The starting design is a 122-residue nanobody modelled against a fibronectin type III domain-containing protein from Listeria seeligeri. All three of its binding loops, the CDRs, rest on a patch of target strands and adjoining loops.

The target sequence, which may be one domain of the protein: MQTLLLHPEPPQTPAGIDGTSTVTTVNLTWPETEGASSYNIYRNGTKVGSTDSGSYKDTGLVASTEYIYTIEAVNNELVSEQSSEFTIVTAESTGSA

The starting nanobody: EVQLQASGGGLVQAGGSLRLSCAASGSSFRIVRTAWYRQSPGKERELVAKSFAGRTDYADSVKGRFTISNDAAKNTVDLQMNSLKPEDTAVYYCNAYVILDGAPAGRLDKVWGQGTQVTVSS

In silico complex, binder last:
Amino acid sequence: MQTLLLHPEPPQTPAGIDGTSTVTTVNLTWPETEGASSYNIYRNGTKVGSTDSGSYKDTGLVASTEYIYTIEAVNNELVSEQSSEFTIVTAESTGSA
Amino acid sequence: EVQLQASGGGLVQAGGSLRLSCAASGSSFRIVRTAWYRQSPGKERELVAKSFAGRTDYADSVKGRFTISNDAAKNTVDLQMNSLKPEDTAVYYCNAYVILDGAPAGRLDKVWGQGTQVTVSS
């Protein structure tokens, strides 16, 4: 009898999150996590998207505004703990309209 | 508008315990991050404990003695302080990051409570 019940493991928690911002976007990157098939991205505690690679572009943001991101890795059944906070501020609007 | 009301401070002997409580009130918001800070005379305000995204973090000087907890349904955040030392004497402030309903891109508003004095006598 082959059992997968021996202690299925969640993926490792993502680490090493970095990013850049524009006035209205944030581009996040992180090293891909062993065992992950995808990642869920949270902004200020709310899920805003998912990706199957080690990057995510968040859009529709407000200028000169602080956002806090966390990421969790997913395999087919299990979800890691959320990552440490990554805080980034969007760029200032140029003010020239 | 969201307001925070801190309570539970007082005078206690070293080795004693206190529980601080912070109640959030207002309409149409949710709390996404909570924290307690403290400030002693002549010093900058320092982070004591925070809770965000299912994680808790503590200043090294209070680890193992202080516990932050929150109840999103009651909109409260508490700080249980055990094994108090004279160096824990300070004004304690609660802080919350909230999202008001309709905030664009879920933008955070940061809210502070009034300070509550904790004095630990030797």

Every structure and outcome here is a prediction, with no affinity measurement behind it. Residues are numbered sequentially along each chain, not by an antibody scheme.

In the binder's CDR1, Arg30 hydrogen-bonds to target Thr46 and Arg33 forms a salt bridge with target Glu85. In CDR2, Lys50 pairs with the same glutamate, Phe52 lies across target Asn44, Ile68, Thr70 and Glu85, and Arg55 reaches the backbone of target Gln82. CDR3 places Tyr97 on target Ile68, runs Pro104 through Leu108 along the surface, and pairs Lys110 with target Glu66.

Each trial alters the best design so far, called the reference, and is compared with it. The starting nanobody is the first reference.

## Trial 1: Leu108Thr

What happens when CDR3 takes Leu108Thr? The variant ranks far worse than the reference. Leucine rests against target Asn44 and Ile68, whereas the threonine variant cannot be placed reliably on the target. A shorter, more polar side chain probably fails to cover the hydrophobic isoleucine.

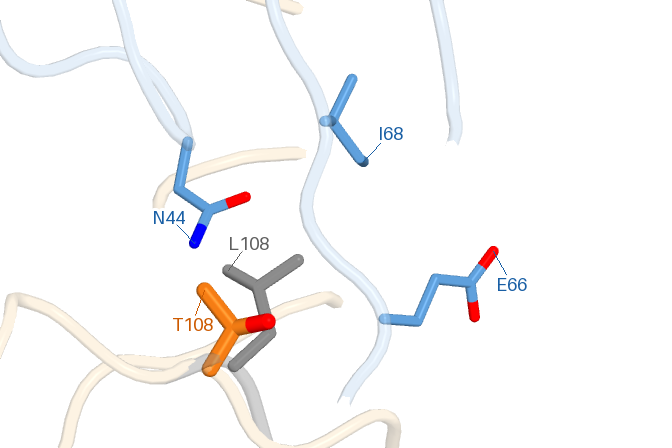
Leu108Thr beside target Asn44, Glu66 and Ile68, with the old side chain gray, the new one orange and target residues blue. Dashes in these pictures mark polar contacts in a single prediction; the text counts only contacts that most of the models share.

## Trial 2: Ile99Ser and Arg107His

How do Ile99Ser and Arg107His fare together in CDR3? They score far below the reference. Binder Ile99 only grazes target Asn44 and Thr46, and Arg107 leans on target Thr65; after the change, the binding geometry is uncertain. The isoleucine may help shape the loop, but either substitution could be responsible.

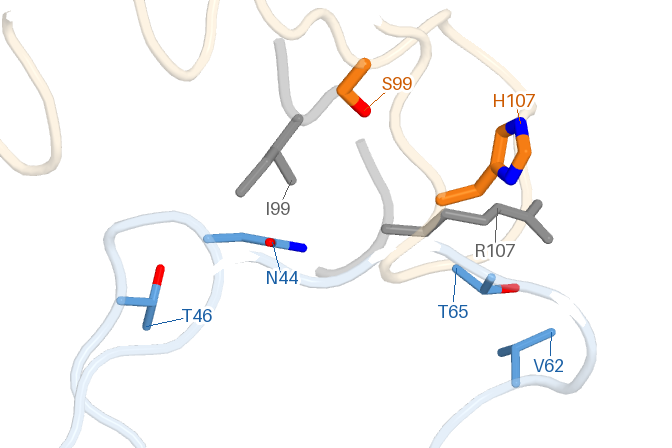
Ile99Ser and Arg107His with target Asn44, Thr46, Val62 and Thr65.

## Trial 3: Phe52Arg and Pro104Arg

What do two new arginines, Phe52Arg and Pro104Arg, do? They are predicted to be strongly deleterious. The binder gives up the ring spanning target Asn44, Ile68, Thr70 and Glu85, along with the proline against target Val62, and no dependable complex emerges. Flexible, charged side chains are plausibly poor replacements for nonpolar rings, even with a glutamate nearby, though the two effects cannot be separated.

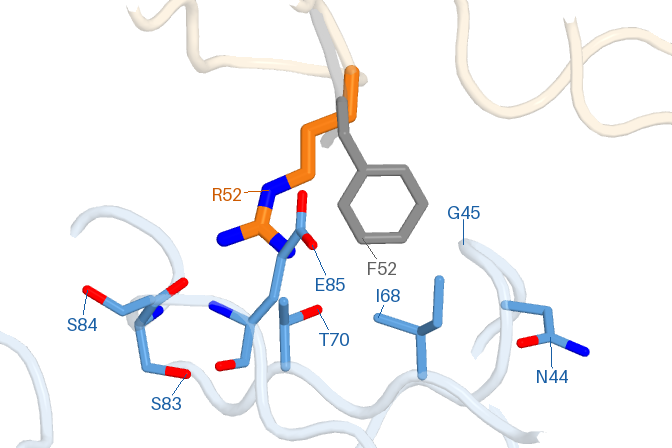
Phe52Arg, laid onto the earlier design's pose, near target Asn44, Ile68, Thr70 and Glu85.

## Trial 4: Arg55Asn and Arg107Leu

What if two arginines are replaced, through Arg55Asn and Arg107Leu? The design ranks much lower. Binder Asn55 keeps the hydrogen bond to the backbone of target Gln82, and Leu107 extends the contact with target Thr65 to Val62 and Tyr67. Binder Val32 also gains a contact with target Asn44. These contacts do not explain the drop, and touching more of the target is evidently no guarantee of a better rank.

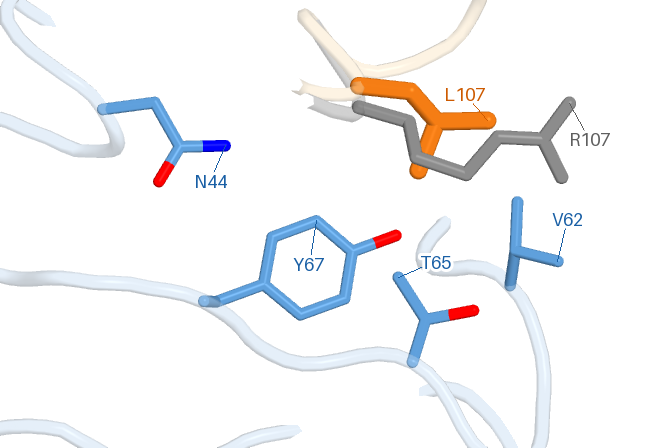
Arg107Leu among target Asn44, Val62, Thr65 and Tyr67.

## Trial 5: Ala105Val and Arg107Glu

How does CDR3 respond to Ala105Val with Arg107Glu? The pair ranks far worse. Binder Ala105 nestles against target Leu61 and Tyr67 while its backbone hydrogen-bonds to target Arg43, and Arg107 meets target Thr65. The variant has no trustworthy placement. Branched valine may crowd a snug site, although the charge reversal could also contribute.

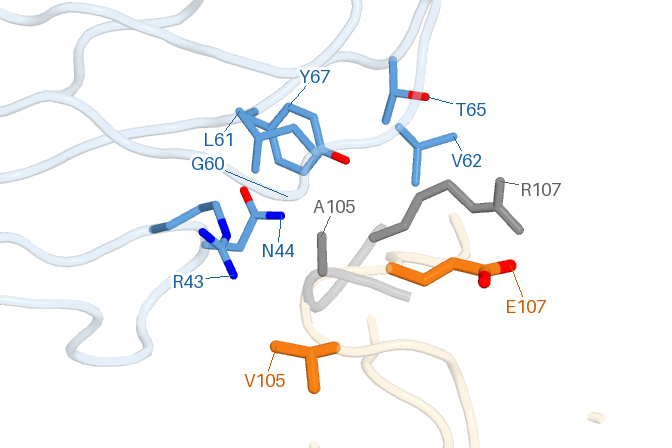
Ala105Val and Arg107Glu, overlaid on the earlier design's pose, with target Arg43, Leu61, Thr65 and Tyr67.

## Trial 6: Arg30Gln and Ala105Leu

Where does Arg30Gln with Ala105Leu land? It scores far below the reference. The original residues hydrogen-bond to target Thr46 and Arg43 respectively, and neither bond can be assessed in the poorly defined new complex. Leucine may be too bulky beside target Leu61 and Tyr67, or glutamine too short to reach Thr46.

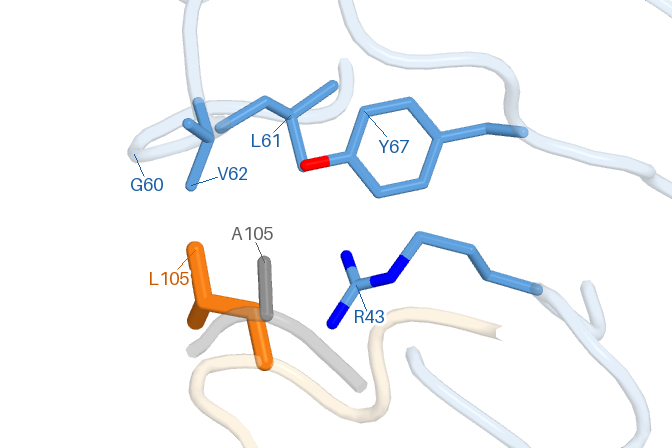
Ala105Leu facing target Arg43, Leu61, Val62 and Tyr67.

## Trial 7: Gly106Leu

What does Gly106Leu do on its own? It is predicted to be highly deleterious. This CDR3 glycine hydrogen-bonds through its backbone to target Asn44, and with leucine the nanobody finds no convincing fit. Glycine allows close approaches and backbone angles that other residues resist, and the loop may need either.

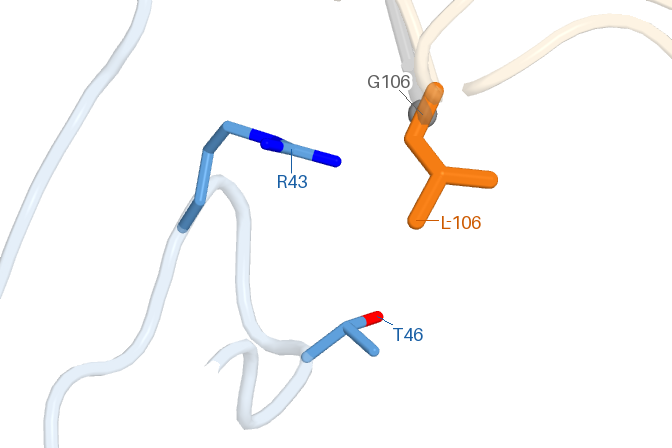
Gly106Leu near target Arg43 and Thr46.

## Trial 8: Ala53His

How does a larger CDR2 side chain, Ala53His, compare? It ranks about the same and is not carried forward. Alanine only brushes target Thr70 and Gln82, while histidine lies against target Tyr42, Gly45 and Gln82 and hydrogen-bonds to Thr70. There is clearly room in the model, but the cost of stripping water from a polar ring may offset the new contacts.

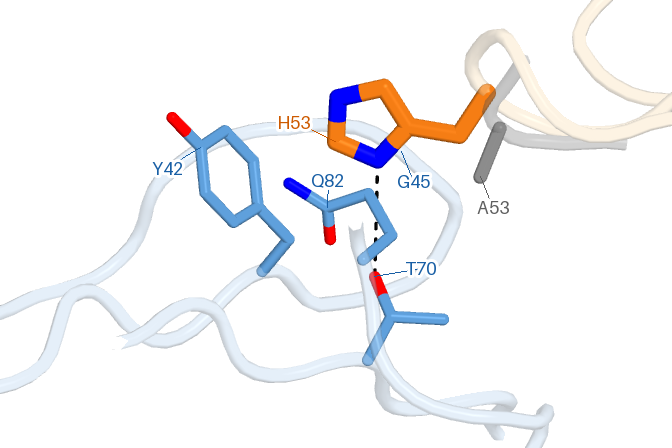
Ala53His with target Tyr42, Gly45, Thr70 and Gln82.

## Trial 9: Gly106Ser

What about the modest change Gly106Ser? It ranks far lower than the reference. Where glycine makes its backbone bond to target Asn44, serine leaves the whole arrangement in doubt. Since a small polar residue fares badly just as a large hydrophobic one does, the position probably needs glycine itself.

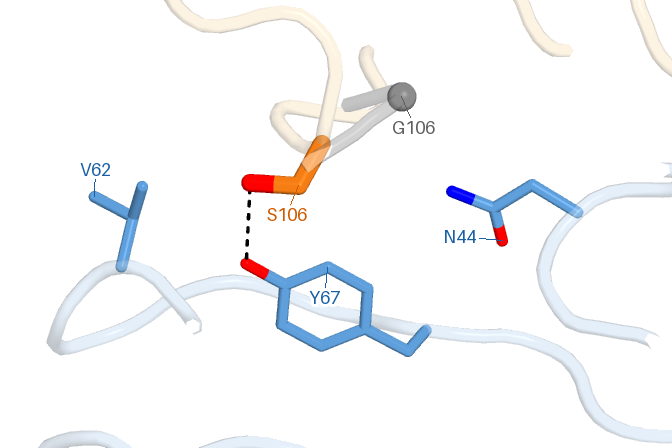
Gly106Ser beside target Asn44, Val62 and Tyr67.

## Trial 10: Arg107Tyr and Leu108Phe

What comes of adjacent aromatics, Arg107Tyr and Leu108Phe? The variant scores far below the reference. The original pair covers target Thr65, Asn44 and Ile68, but the new model is too uncertain for its contacts to be read. One ring might be at fault, or the two might crowd each other.

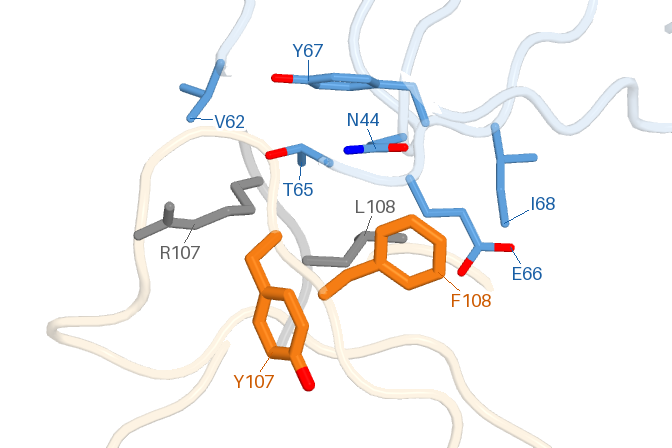
Arg107Tyr and Leu108Phe with target Asn44, Thr65, Glu66, Tyr67 and Ile68.

## Trial 11: Arg33Leu and Phe52Asp

How do Arg33Leu and Phe52Asp affect the design? Together they are predicted to be severely deleterious. They remove a salt bridge to target Glu85 and the ring over target Ile68, and no credible binding mode remains. Aspartate may also repel Glu85, though neither substitution is tested alone.

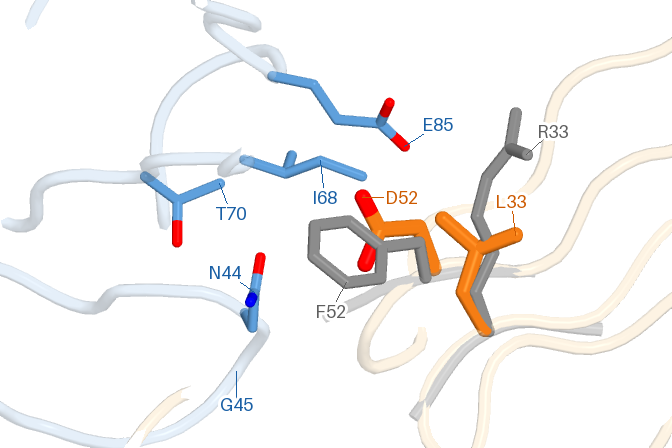
Arg33Leu and Phe52Asp, superimposed on the earlier design's pose, near target Asn44, Ile68, Thr70 and Glu85.

## Trial 12: Arg107Thr

What is the effect of Arg107Thr alone? It is predicted to be neutral, so the reference keeps arginine. Threonine retains the contact with target Thr65 and adds Val62 and Tyr67. Arginine's length and charge therefore seem dispensable. That casts some suspicion on the partner substitutions in earlier pairs, without showing that every residue is tolerated here.

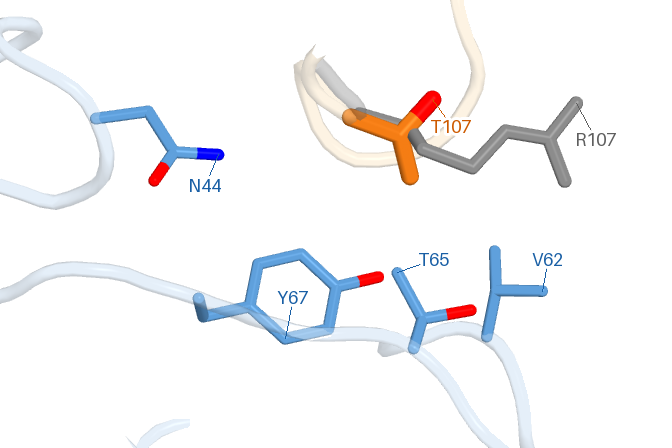
Arg107Thr among target Asn44, Val62, Thr65 and Tyr67.

## Trial 13: Phe52Ser

Where does the single substitution Phe52Ser rank? It ranks far worse. The ring's broad contact with target Asn44, Ile68, Thr70 and Glu85 gives way to an unresolved interface. This isolates binder position 52, and together with the arginine and aspartate variants it suggests a need for a large nonpolar surface.

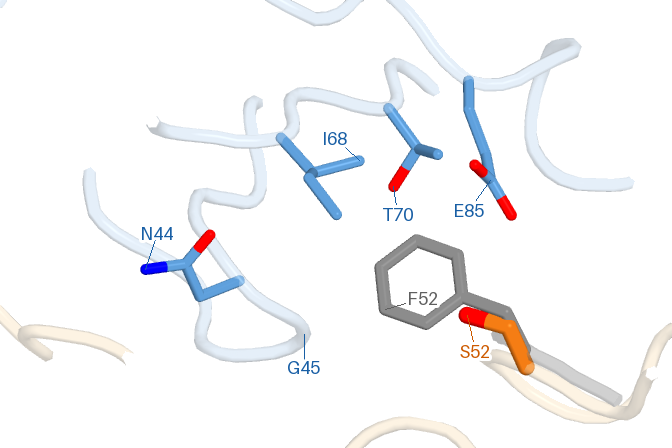
Phe52Ser, set onto the earlier design's pose, with target Asn44, Ile68, Thr70 and Glu85.

## Trial 14: Ala53Met and Arg55Lys

What happens when CDR2 takes Ala53Met and Arg55Lys? The design ranks better and becomes the reference, carrying both substitutions forward. In place of alanine's glancing contacts, methionine settles against target Tyr42, Gly45 and Gln82. Lysine preserves arginine's hydrogen bond to the Gln82 backbone. Filling the space with a flexible, nonpolar side chain is a plausible source of the gain, but lysine may share the credit.

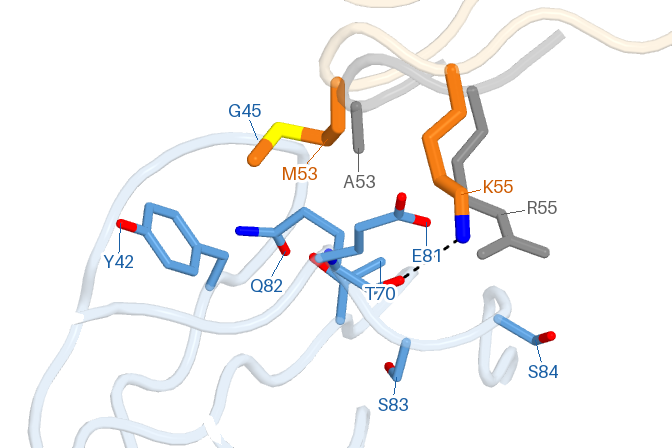
Ala53Met and Arg55Lys near target Tyr42, Gly45, Thr70 and Gln82.

## Trial 15: Met53Leu

How does another hydrophobic residue, Met53Leu, compare? It scores far below the new reference. Leucine still meets target Gly45 and Gln82 but loses Tyr42, and added contacts of binder Arg33 and Lys50 with target Glu85 do not compensate. Hydrophobicity alone seems insufficient, and methionine's longer, unbranched shape probably matters.

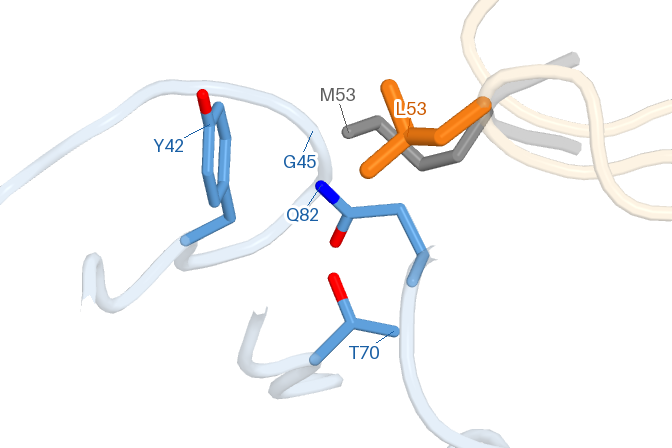
Met53Leu facing target Tyr42, Gly45, Thr70 and Gln82.

## Trial 16: Met53Leu and Lys55Arg

What if Met53Leu comes with Lys55Arg, restoring the original arginine? The pair ranks lower than the reference, though by less than Met53Leu alone. Leucine again misses target Tyr42, and arginine trades lysine's bond to the Gln82 backbone for faint contact with target Ser83 and Ser84. The contacts do not account for the milder loss. Binder Met53 and Lys55 stay.

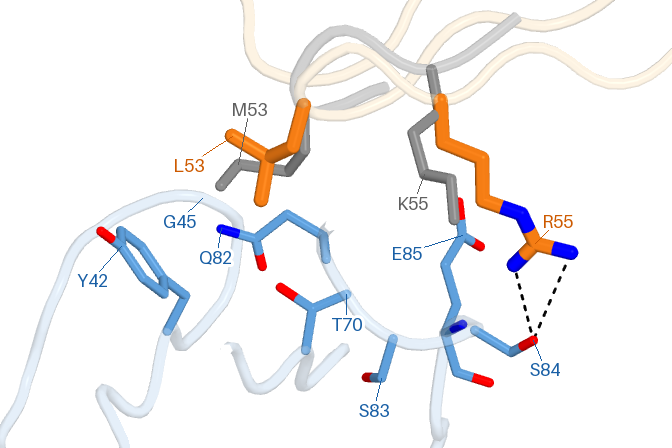
Met53Leu and Lys55Arg with target Tyr42, Gly45, Gln82, Ser83 and Ser84.

## Trial 17: Leu108Phe

How does Leu108Phe fare with binder Arg107 left in place? It ranks higher and is kept. Phenylalanine holds leucine's contacts with target Asn44 and Ile68 and extends to Glu66. A broader nonpolar face probably covers this patch more fully, consistent with threonine's poor showing. The loss in trial 10 may thus reflect Tyr107 or the pairing of rings, although CDR2 also differs between the two trials.

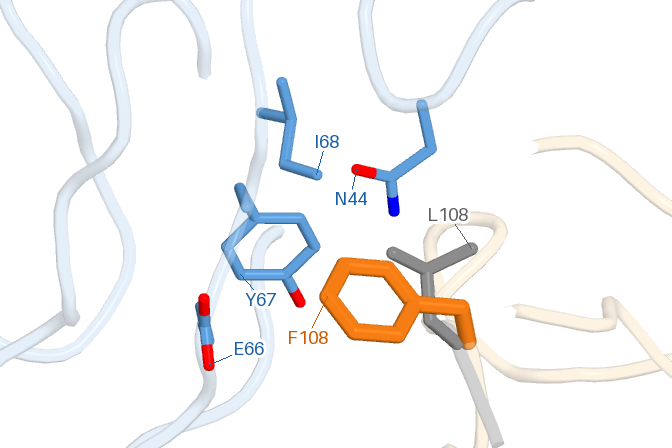
Leu108Phe beside target Asn44, Glu66, Tyr67 and Ile68.

## What this target wants

The best design combines Ala53Met, Arg55Lys and Leu108Phe. It ranks far better than the starting nanobody, and its interface is modelled with confidence.

Its sequence: EVQLQASGGGLVQAGGSLRLSCAASGSSFRIVRTAWYRQSPGKERELVAKSFMGKTDYADSVKGRFTISNDAAKNTVDLQMNSLKPEDTAVYYCNAYVILDGAPAGRFDKVWGQGTQVTVSS

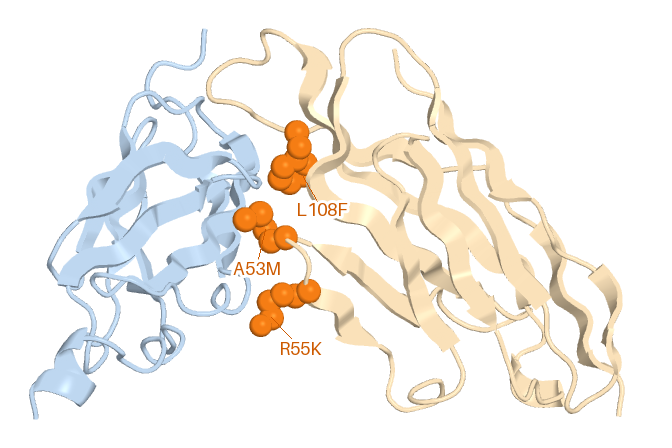
The final complex, with the target pale blue, the binder pale orange and side chains that differ from the start as orange spheres.

The predictions favor a binder that covers target Asn44 and Ile68 with broad nonpolar side chains, here Phe52 and Phe108, with Tyr97 also resting on Ile68. At binder position 53 they favor a long, flexible, nonpolar residue reaching target Tyr42. Methionine does this, whereas leucine falls short and histidine reaches without improving on alanine.

In CDR3, they favor keeping Gly106 and, less certainly, a small Ala105, whose backbones bond to target Asn44 and Arg43. Around this core, the binder retains Lys50 and Lys110 opposite target Glu85 and Glu66, Arg30 at target Thr46 and Pro104 at target Val62, though none is tested alone. The earlier bonds from binder positions 33 and 55 are not among the final contacts, and position 107 accepts threonine as readily as arginine.

The predictions argue against small polar residues at binder positions 52 and 108, leucine at 53 and adding a side chain at 106. On the weaker evidence of paired substitutions, they also discourage charge at 52, bulk at 105 and neighboring rings at 107 and 108.